Designing a minibinder for archaeal prefoldin subunit beta

The target is prefoldin subunit beta from Archaea.

Target sequence: MLPNSLLKQPVGAIRISEEASAEEIQSLARELQILRSQIQTISSQNSEYGITVEALSNQDPERPVYRSLGNILLEVDDRQSLESELKDAQDALKEHLSRLVEREESIRKRYEEMVESYERA

Starting binder: GPELSVPFNFDPNGRIFIVTYPVPAFPNPEEVRRARERAEAALAAADDLEEIRRELQRFRRELERLAQ

The predicted pose of the binder on its target:
């Protein structure tokens, strides 16, 4: 059925297990770094949405609002429609941010647990 | 439907200018911040809409380059 020689090499099995542990710790560390970078980027973008929505909401009706599209400036005709569009996009971004934060917390806890176990062995 | 597009808001002389950029690559935030600062400085010196349009287009091209 299965080769018994693999079951009778405990030194090889122990070394494989230690390499798998260290490899997973390194993988978790890389994922944490990527997640934290993504969280910082998404959080900055969420701030830009918030500032822009606030500015639109408070803009004097006599003062123009422009949107840059490619090589053209277009005066915004329907500010409420643009504001609603930006709020909807911001809501989607906040959901994405929330999922990234939850994943970072989960990976961080697993990383800490694995490092503690590895150091104890 | 709503494509995620990051708005960049500039307000030279009490006018609001919004540049949106699709977020397919999540540019390096530090480089984006520097590009924004350069654009704000150039816009502070701009007085007509043509110059403003050119500077905003330059900023959008910089974002496109940074997204590579």
């Amino acid at each position: 059925m299965l080769p018994n020689s693999l079951l009778k090499q405990p030194v090889g099995a122990i070394r494989i297990s230690e390499e798998a542990s260290a490899e997973e710790i390194q993988s978790l560390a890389r994922e944490l770094q990527i997640l934290r970078s993504q969280i910082q980027t998404i959080s900055s973008q969420n701030s830009e949405y918030g500032i822009t929505v606030e500015a639109l909401s408070n803009q004097d009706p006599e003062r123009p609002v422009y949107r840059s599209l490619g090589n053209i400036l277009l005066e915004v005709d329907d500010r409420q429609s643009l504001e609603s569009e930006l709020k909807d996009a911001q809501d989607a971004l906040k959901e994405h941010l929330s999922r990234l934060v939850e994943r970072e917390e989960s990976i961080r806890k697993r990383y800490e647990e694995m490092v503690e176990s590895y150091e104890r062995a | 439907g709503p494509e995620l597009s990051v708005p960049f808001n500039f307000d030279p002389n009490g006018r609001i200018f919004i540049v949106t950029y699709p977020v397919p690559a999540f540019p390096n935030p530090e480089e984006v911040r520097r590009a924004r600062e350069r654009a704000e400085a150039a816009l502070a010196a701009a007085d007509d809409l043509e110059e403003i349009r050119r500077e905003l287009q330059r900023f959008r091209r910089e974002l496109e380059r940074l997204a590579q």

However plausible they look, the structures and binding effects described here are computed predictions, not measurements.

(1) The starting binder is the first template, meaning the best design so far. V6L changes a valine in its first strand that rests against target Q45 and E48. The mutation is predicted to weaken binding. L6 keeps Q45 but loses E48, and binder P7 loses target L86. A compact, β-branched side chain may suit this strand position better.

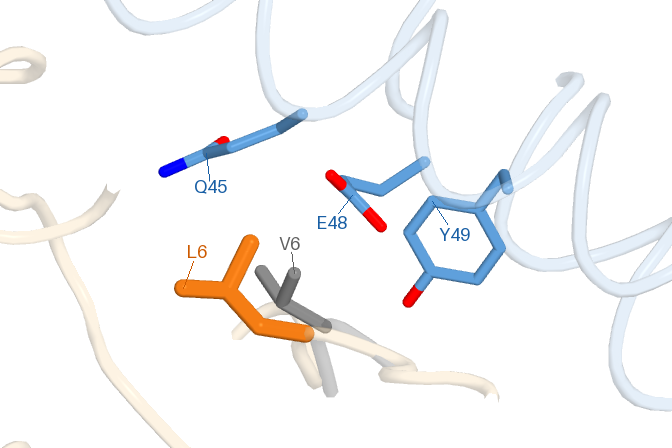
V6L beside target Q45, E48 and Y49, with the old side chain gray, the new one orange and target residues blue. Throughout, dashed lines are the polar contacts of just the one model drawn; a bond that most other predictions lack is treated as absent in the text.

(2) I16N alters the binder's second strand, where I16 contacts target A55, Q59 and V65 and pairs its backbone with P64 and Y66. Predicted affinity falls sharply. No reliable pose emerges, but a likely cause is that polar asparagine cannot replace isoleucine's hydrophobic packing.

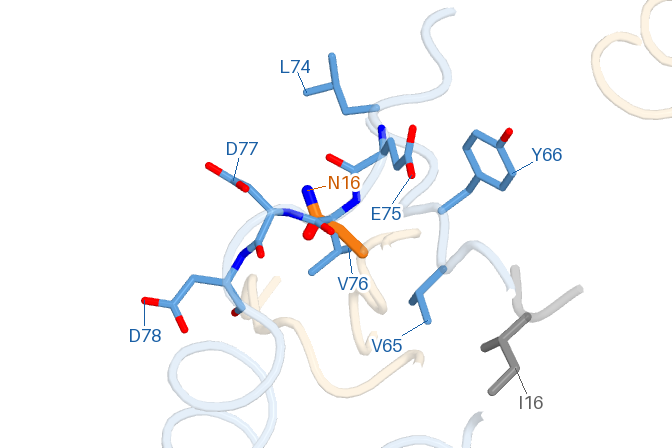
I16N laid onto the template's pose, near target V65, Y66 and V76.

(3) G14I replaces a binder loop glycine whose backbone hydrogen-bonds to target Q59. This is predicted to be severely damaging, and the binder cannot be placed with confidence. The loop may need glycine's backbone freedom, or lack room for a branched side chain.

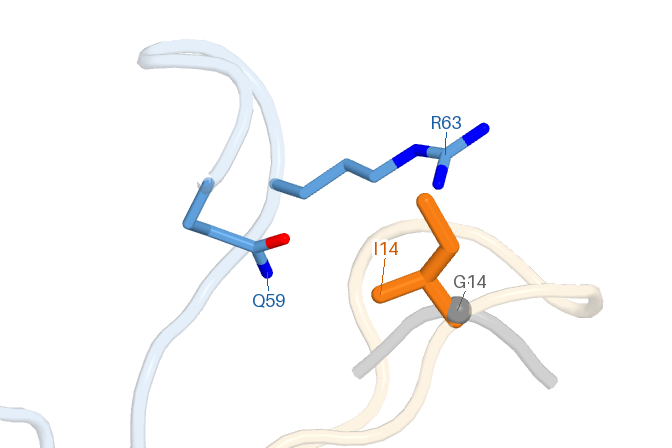
G14I overlaid on the template's pose, with target Q59 and R63.

(4) F8K swaps out a first-strand phenylalanine lying against target E48. It is predicted to diminish binding greatly, leaving no dependable pose. Lysine could in principle pair with glutamate, so the result suggests that the ring's packing matters more here than complementary charge.

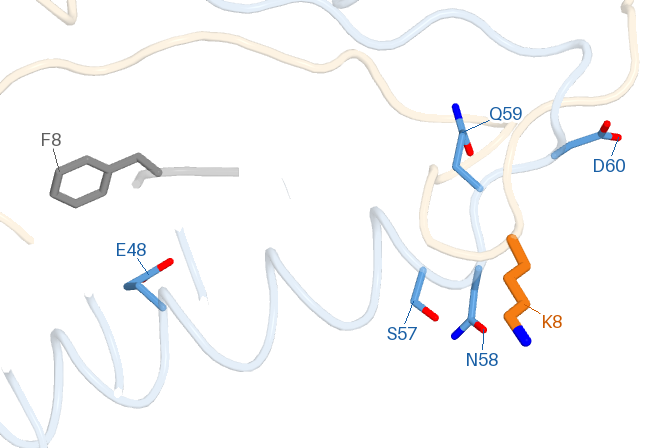
F8K superimposed on the template's pose, with target E48, N58 and Q59.

(5) L56F changes a leucine in the binder's second helix that touches target S68. Predicted affinity falls. The bound arrangement is uncertain, though a larger, rigid ring may fit poorly where this helix meets the target strand.

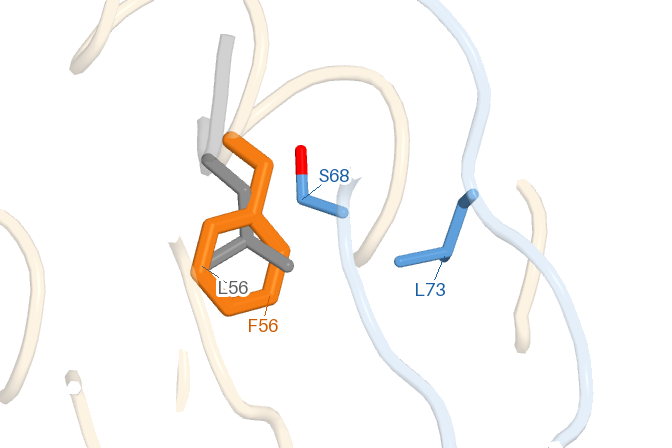
L56F with target S68 and L73.

(6) This design combines I18H and R53Y. Binder I18, in the second strand, contacts target T52 and pairs its backbone with Y66 and S68. Binder R53, in the second helix, lies against target N71 and L73 and hydrogen-bonds to the N71 backbone. The pair is predicted to be highly damaging and gives no trustworthy pose. Burying a polar histidine may be costly, but the two effects cannot be separated.

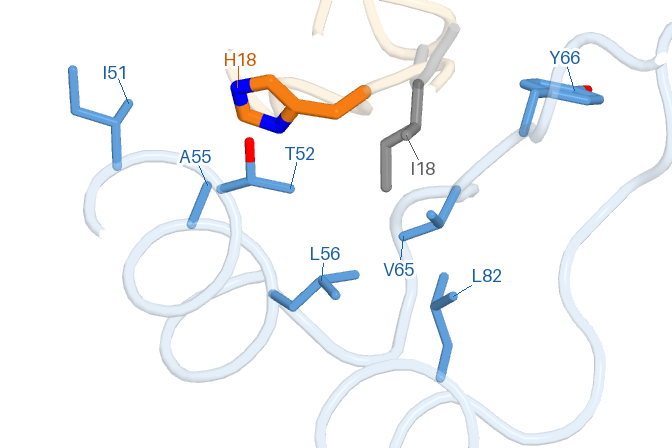
I18H laid onto the template's pose, among target T52, A55, L56 and Y66.

(7) V19M lengthens a second-strand residue that only grazes target S68. It is predicted to boost binding. M19 now sits firmly against S68, probably because its longer, flexible side chain fills space that valine cannot reach. V19M joins the template.

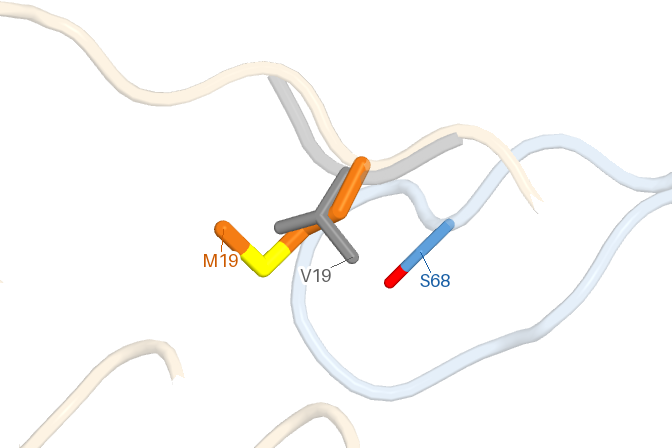
V19M next to target S68.

(8) V6H comes with L49V. Binder V6 contacts target Q45 and E48, while L49, in the binder's second helix, leans on target Y66. Predicted affinity falls steeply. H6 hydrogen-bonds to Q45 but loses E48, and V49 leaves Y66 and merely brushes target L73. Binder P7 and R53 also lose packing. The new hydrogen bond apparently cannot offset a looser interface, for which either mutation could be responsible.

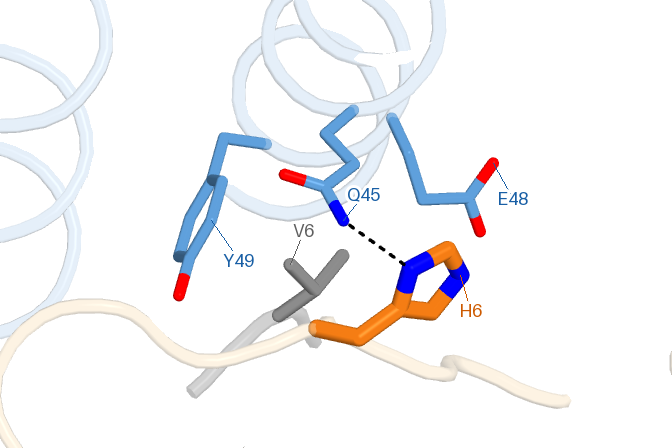
V6H with target Q45, E48 and Y49.

(9) I18Q and F26S change the binder's strand isoleucine next to target T52 and a loop phenylalanine that skims target T41. Together they are predicted to weaken binding greatly, and no convincing pose results. As in design 6, a polar residue at position 18 is a suspect, although F26 might also support the binder's own fold.

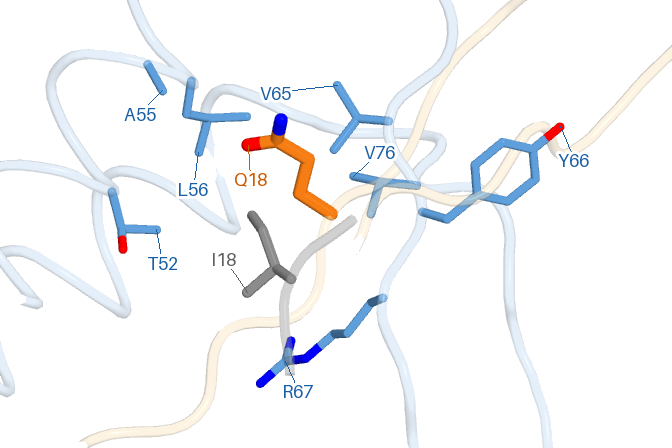
I18Q overlaid on the template's pose, near target T52, L56, V65 and Y66.

(10) R15A trims a binder loop arginine that rests on target P64. The mutation is predicted to diminish binding. A15 keeps P64 and adds target Y66, so the contacts do not explain the loss.

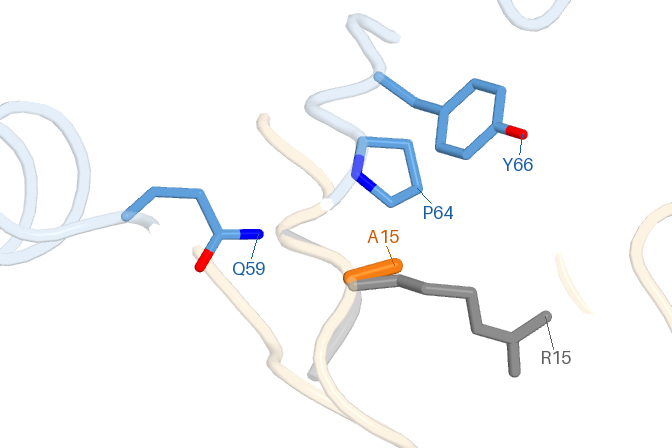
R15A with target Q59, P64 and Y66.

(11) P7M is paired with P29N. Binder P7, in the first strand, nestles against target Y49, T52 and L86, and binder P29, in the first helix, touches target Q40. The design is predicted to be damaging. M7 trades L86 for target E48, which binder V6 loses, and N29 only brushes target S37 and T41. Reduced packing or the loss of either proline's rigidity could contribute.

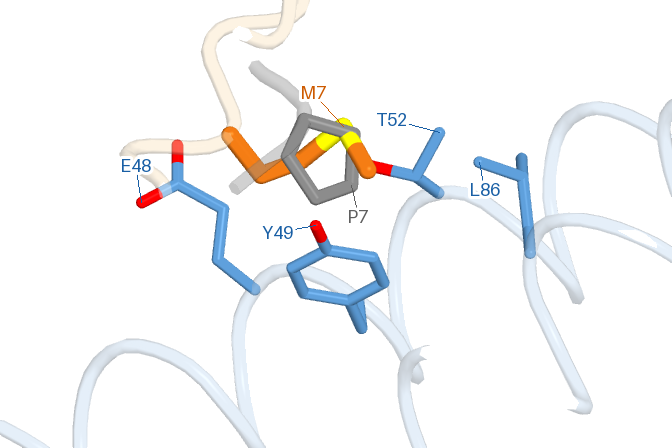
P7M among target E48, Y49, T52 and L86.

(12) S5I replaces a binder loop serine whose backbone hydrogen-bonds to target Y49. Predicted affinity falls. I5 keeps that bond without adding any packing, and binder V6 loses target E48. The extra hydrophobic bulk seems to find no partner.

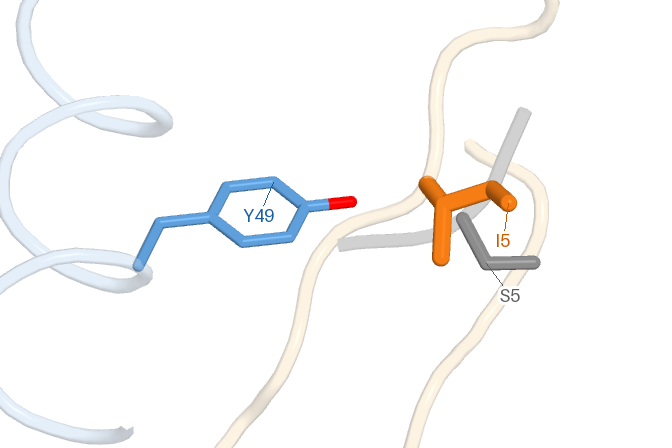
S5I beside target Y49.

(13) P7R and N9Y both alter the binder's first strand. The proline contacts target Y49, T52 and L86, and the asparagine touches and hydrogen-bonds to T52. The combination is predicted to diminish binding sharply. R7 hydrogen-bonds to Y49 and forms a salt bridge with target E85, but loses T52 and approaches the positive target R67. Y9 gains target A55 and a backbone hydrogen bond to E48, while giving up the hydrogen bond to T52. Charge repulsion and a poorer fit around T52 may outweigh the gains.

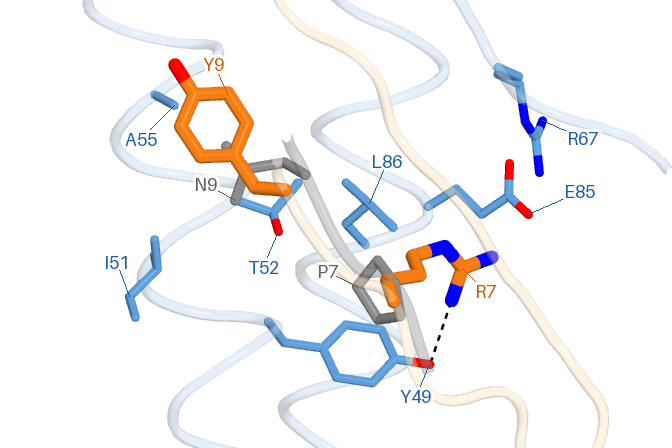
P7R and N9Y with target Y49, T52, A55, R67 and E85.

(14) P7V and N13D change the same proline, against target Y49, T52 and L86, and a binder loop asparagine at the edge of target R63. This is predicted to strengthen binding greatly. V7 contacts target E48, Y49 and T52, while D13 has no lasting target contact. Binder L4 gains target A92 and H96, and binder R53 gains target I72, although binder V6 loses E48. Valine's preference for strands may help seat this segment. However, M7 reaches the same target residues in design 11, so those contacts alone are no explanation, and D13 may contribute. Both mutations enter the template.

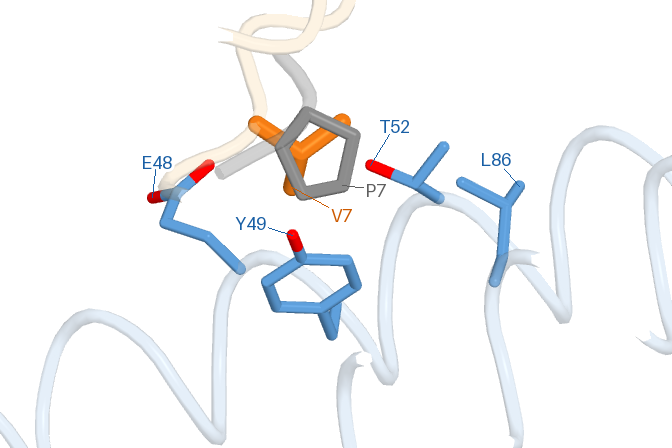
P7V with target E48, Y49, T52 and L86.

(15) R53A removes the binder arginine that hydrogen-bonds to the target N71 backbone and lies along N71, I72 and L73. It is predicted to be tolerated, with binding about unchanged. A53 retains only L73, suggesting that the other contacts bring little net benefit. The template keeps R53.

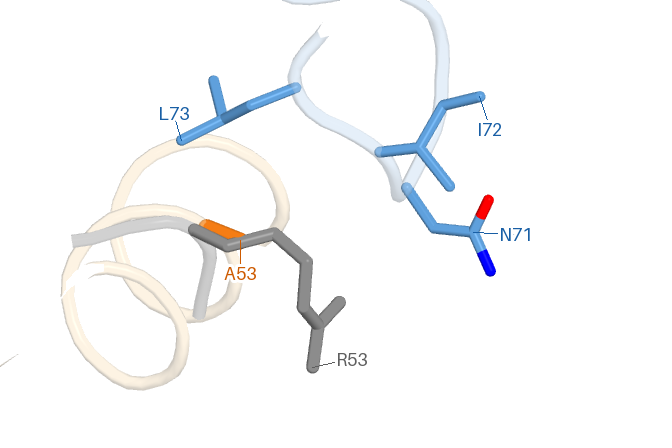
R53A beside target N71, I72 and L73.

(16) R15P and A25G alter two binder loop residues, the first resting on target P64 and the second grazing target T41 and Q45. They are predicted to weaken binding. P15 adds target Y66, G25 has no stable contact, and the binder shifts. Despite some new contacts, binder L4 loses target A92 and H96, and binder S5 loses its hydrogen bond to target Y49. Altered loop geometry may be responsible, though design 10 suggests that losing R15 is itself costly.

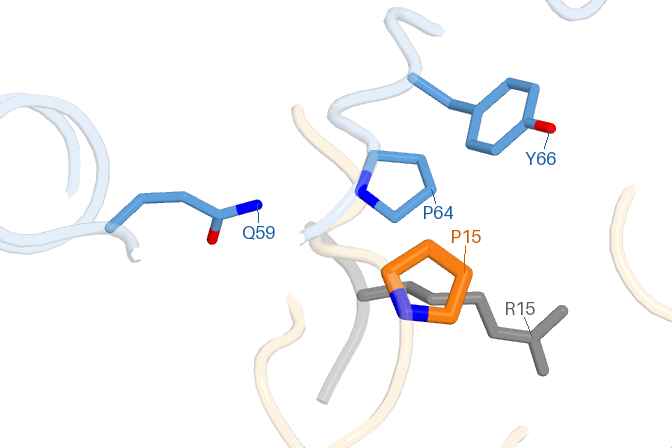
R15P with target Q59, P64 and Y66.

(17) L4G accompanies R60M. Binder L4, in a loop, lies against target A92, L93 and H96, and binder R60, in the second helix, meets target G70. Predicted affinity falls. G4 makes no persistent contact, and M60 only skims target S68, G70 and N71. The binder's second strand gains contacts, but its R53 loses target N71 and I72. Losing leucine's hydrophobic anchoring is a plausible cause, though neither mutation is tested alone.

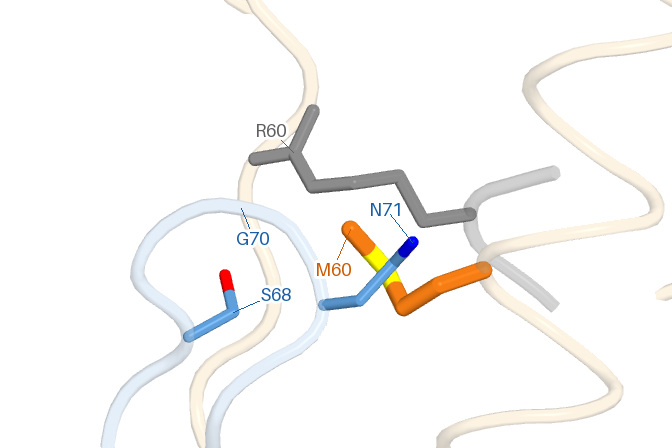
R60M near target S68, G70 and N71.

The best design overall is design 14, which carries P7V, N13D and V19M. Its modelled interface is confident, and it is predicted to bind far better than the starting binder.

Final binder: GPELSVVFNFDPDGRIFIMTYPVPAFPNPEEVRRARERAEAALAAADDLEEIRRELQRFRRELERLAQ

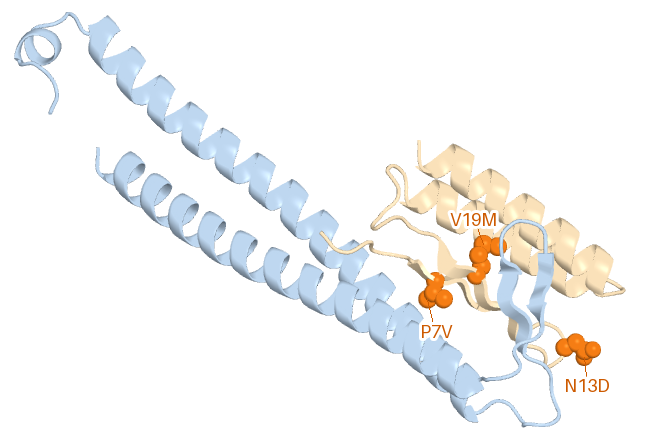
The final complex, with the target pale blue, the binder pale orange and the side chains from P7V, N13D and V19M as orange spheres.

For this target, the predictions favor a binder whose second strand pairs with the backbone of target P64, Y66 and S68 and carries hydrophobic side chains: I16, F17, I18 and the longer M19. Along the target helix from Q45 to T52, they favor compact valines at binder positions 6 and 7, aromatic F8, and small polar S5 and N9. The evidence for V7 comes only together with D13.

They also favor keeping binder G14 and R15 in the loop and leucine at 56. Less certainly, they favor leucines at 4 and 49, facing target A92, L93 and H96 and target Y66 and L73, respectively. Binder position 53 tolerates alanine. The mutations to avoid are polar replacements at binder positions 8, 16 and probably 18, and extra bulk at 5, 6, 14 or 56. New hydrogen bonds or salt bridges do not rescue predicted binding in the designs where the surrounding packing suffers.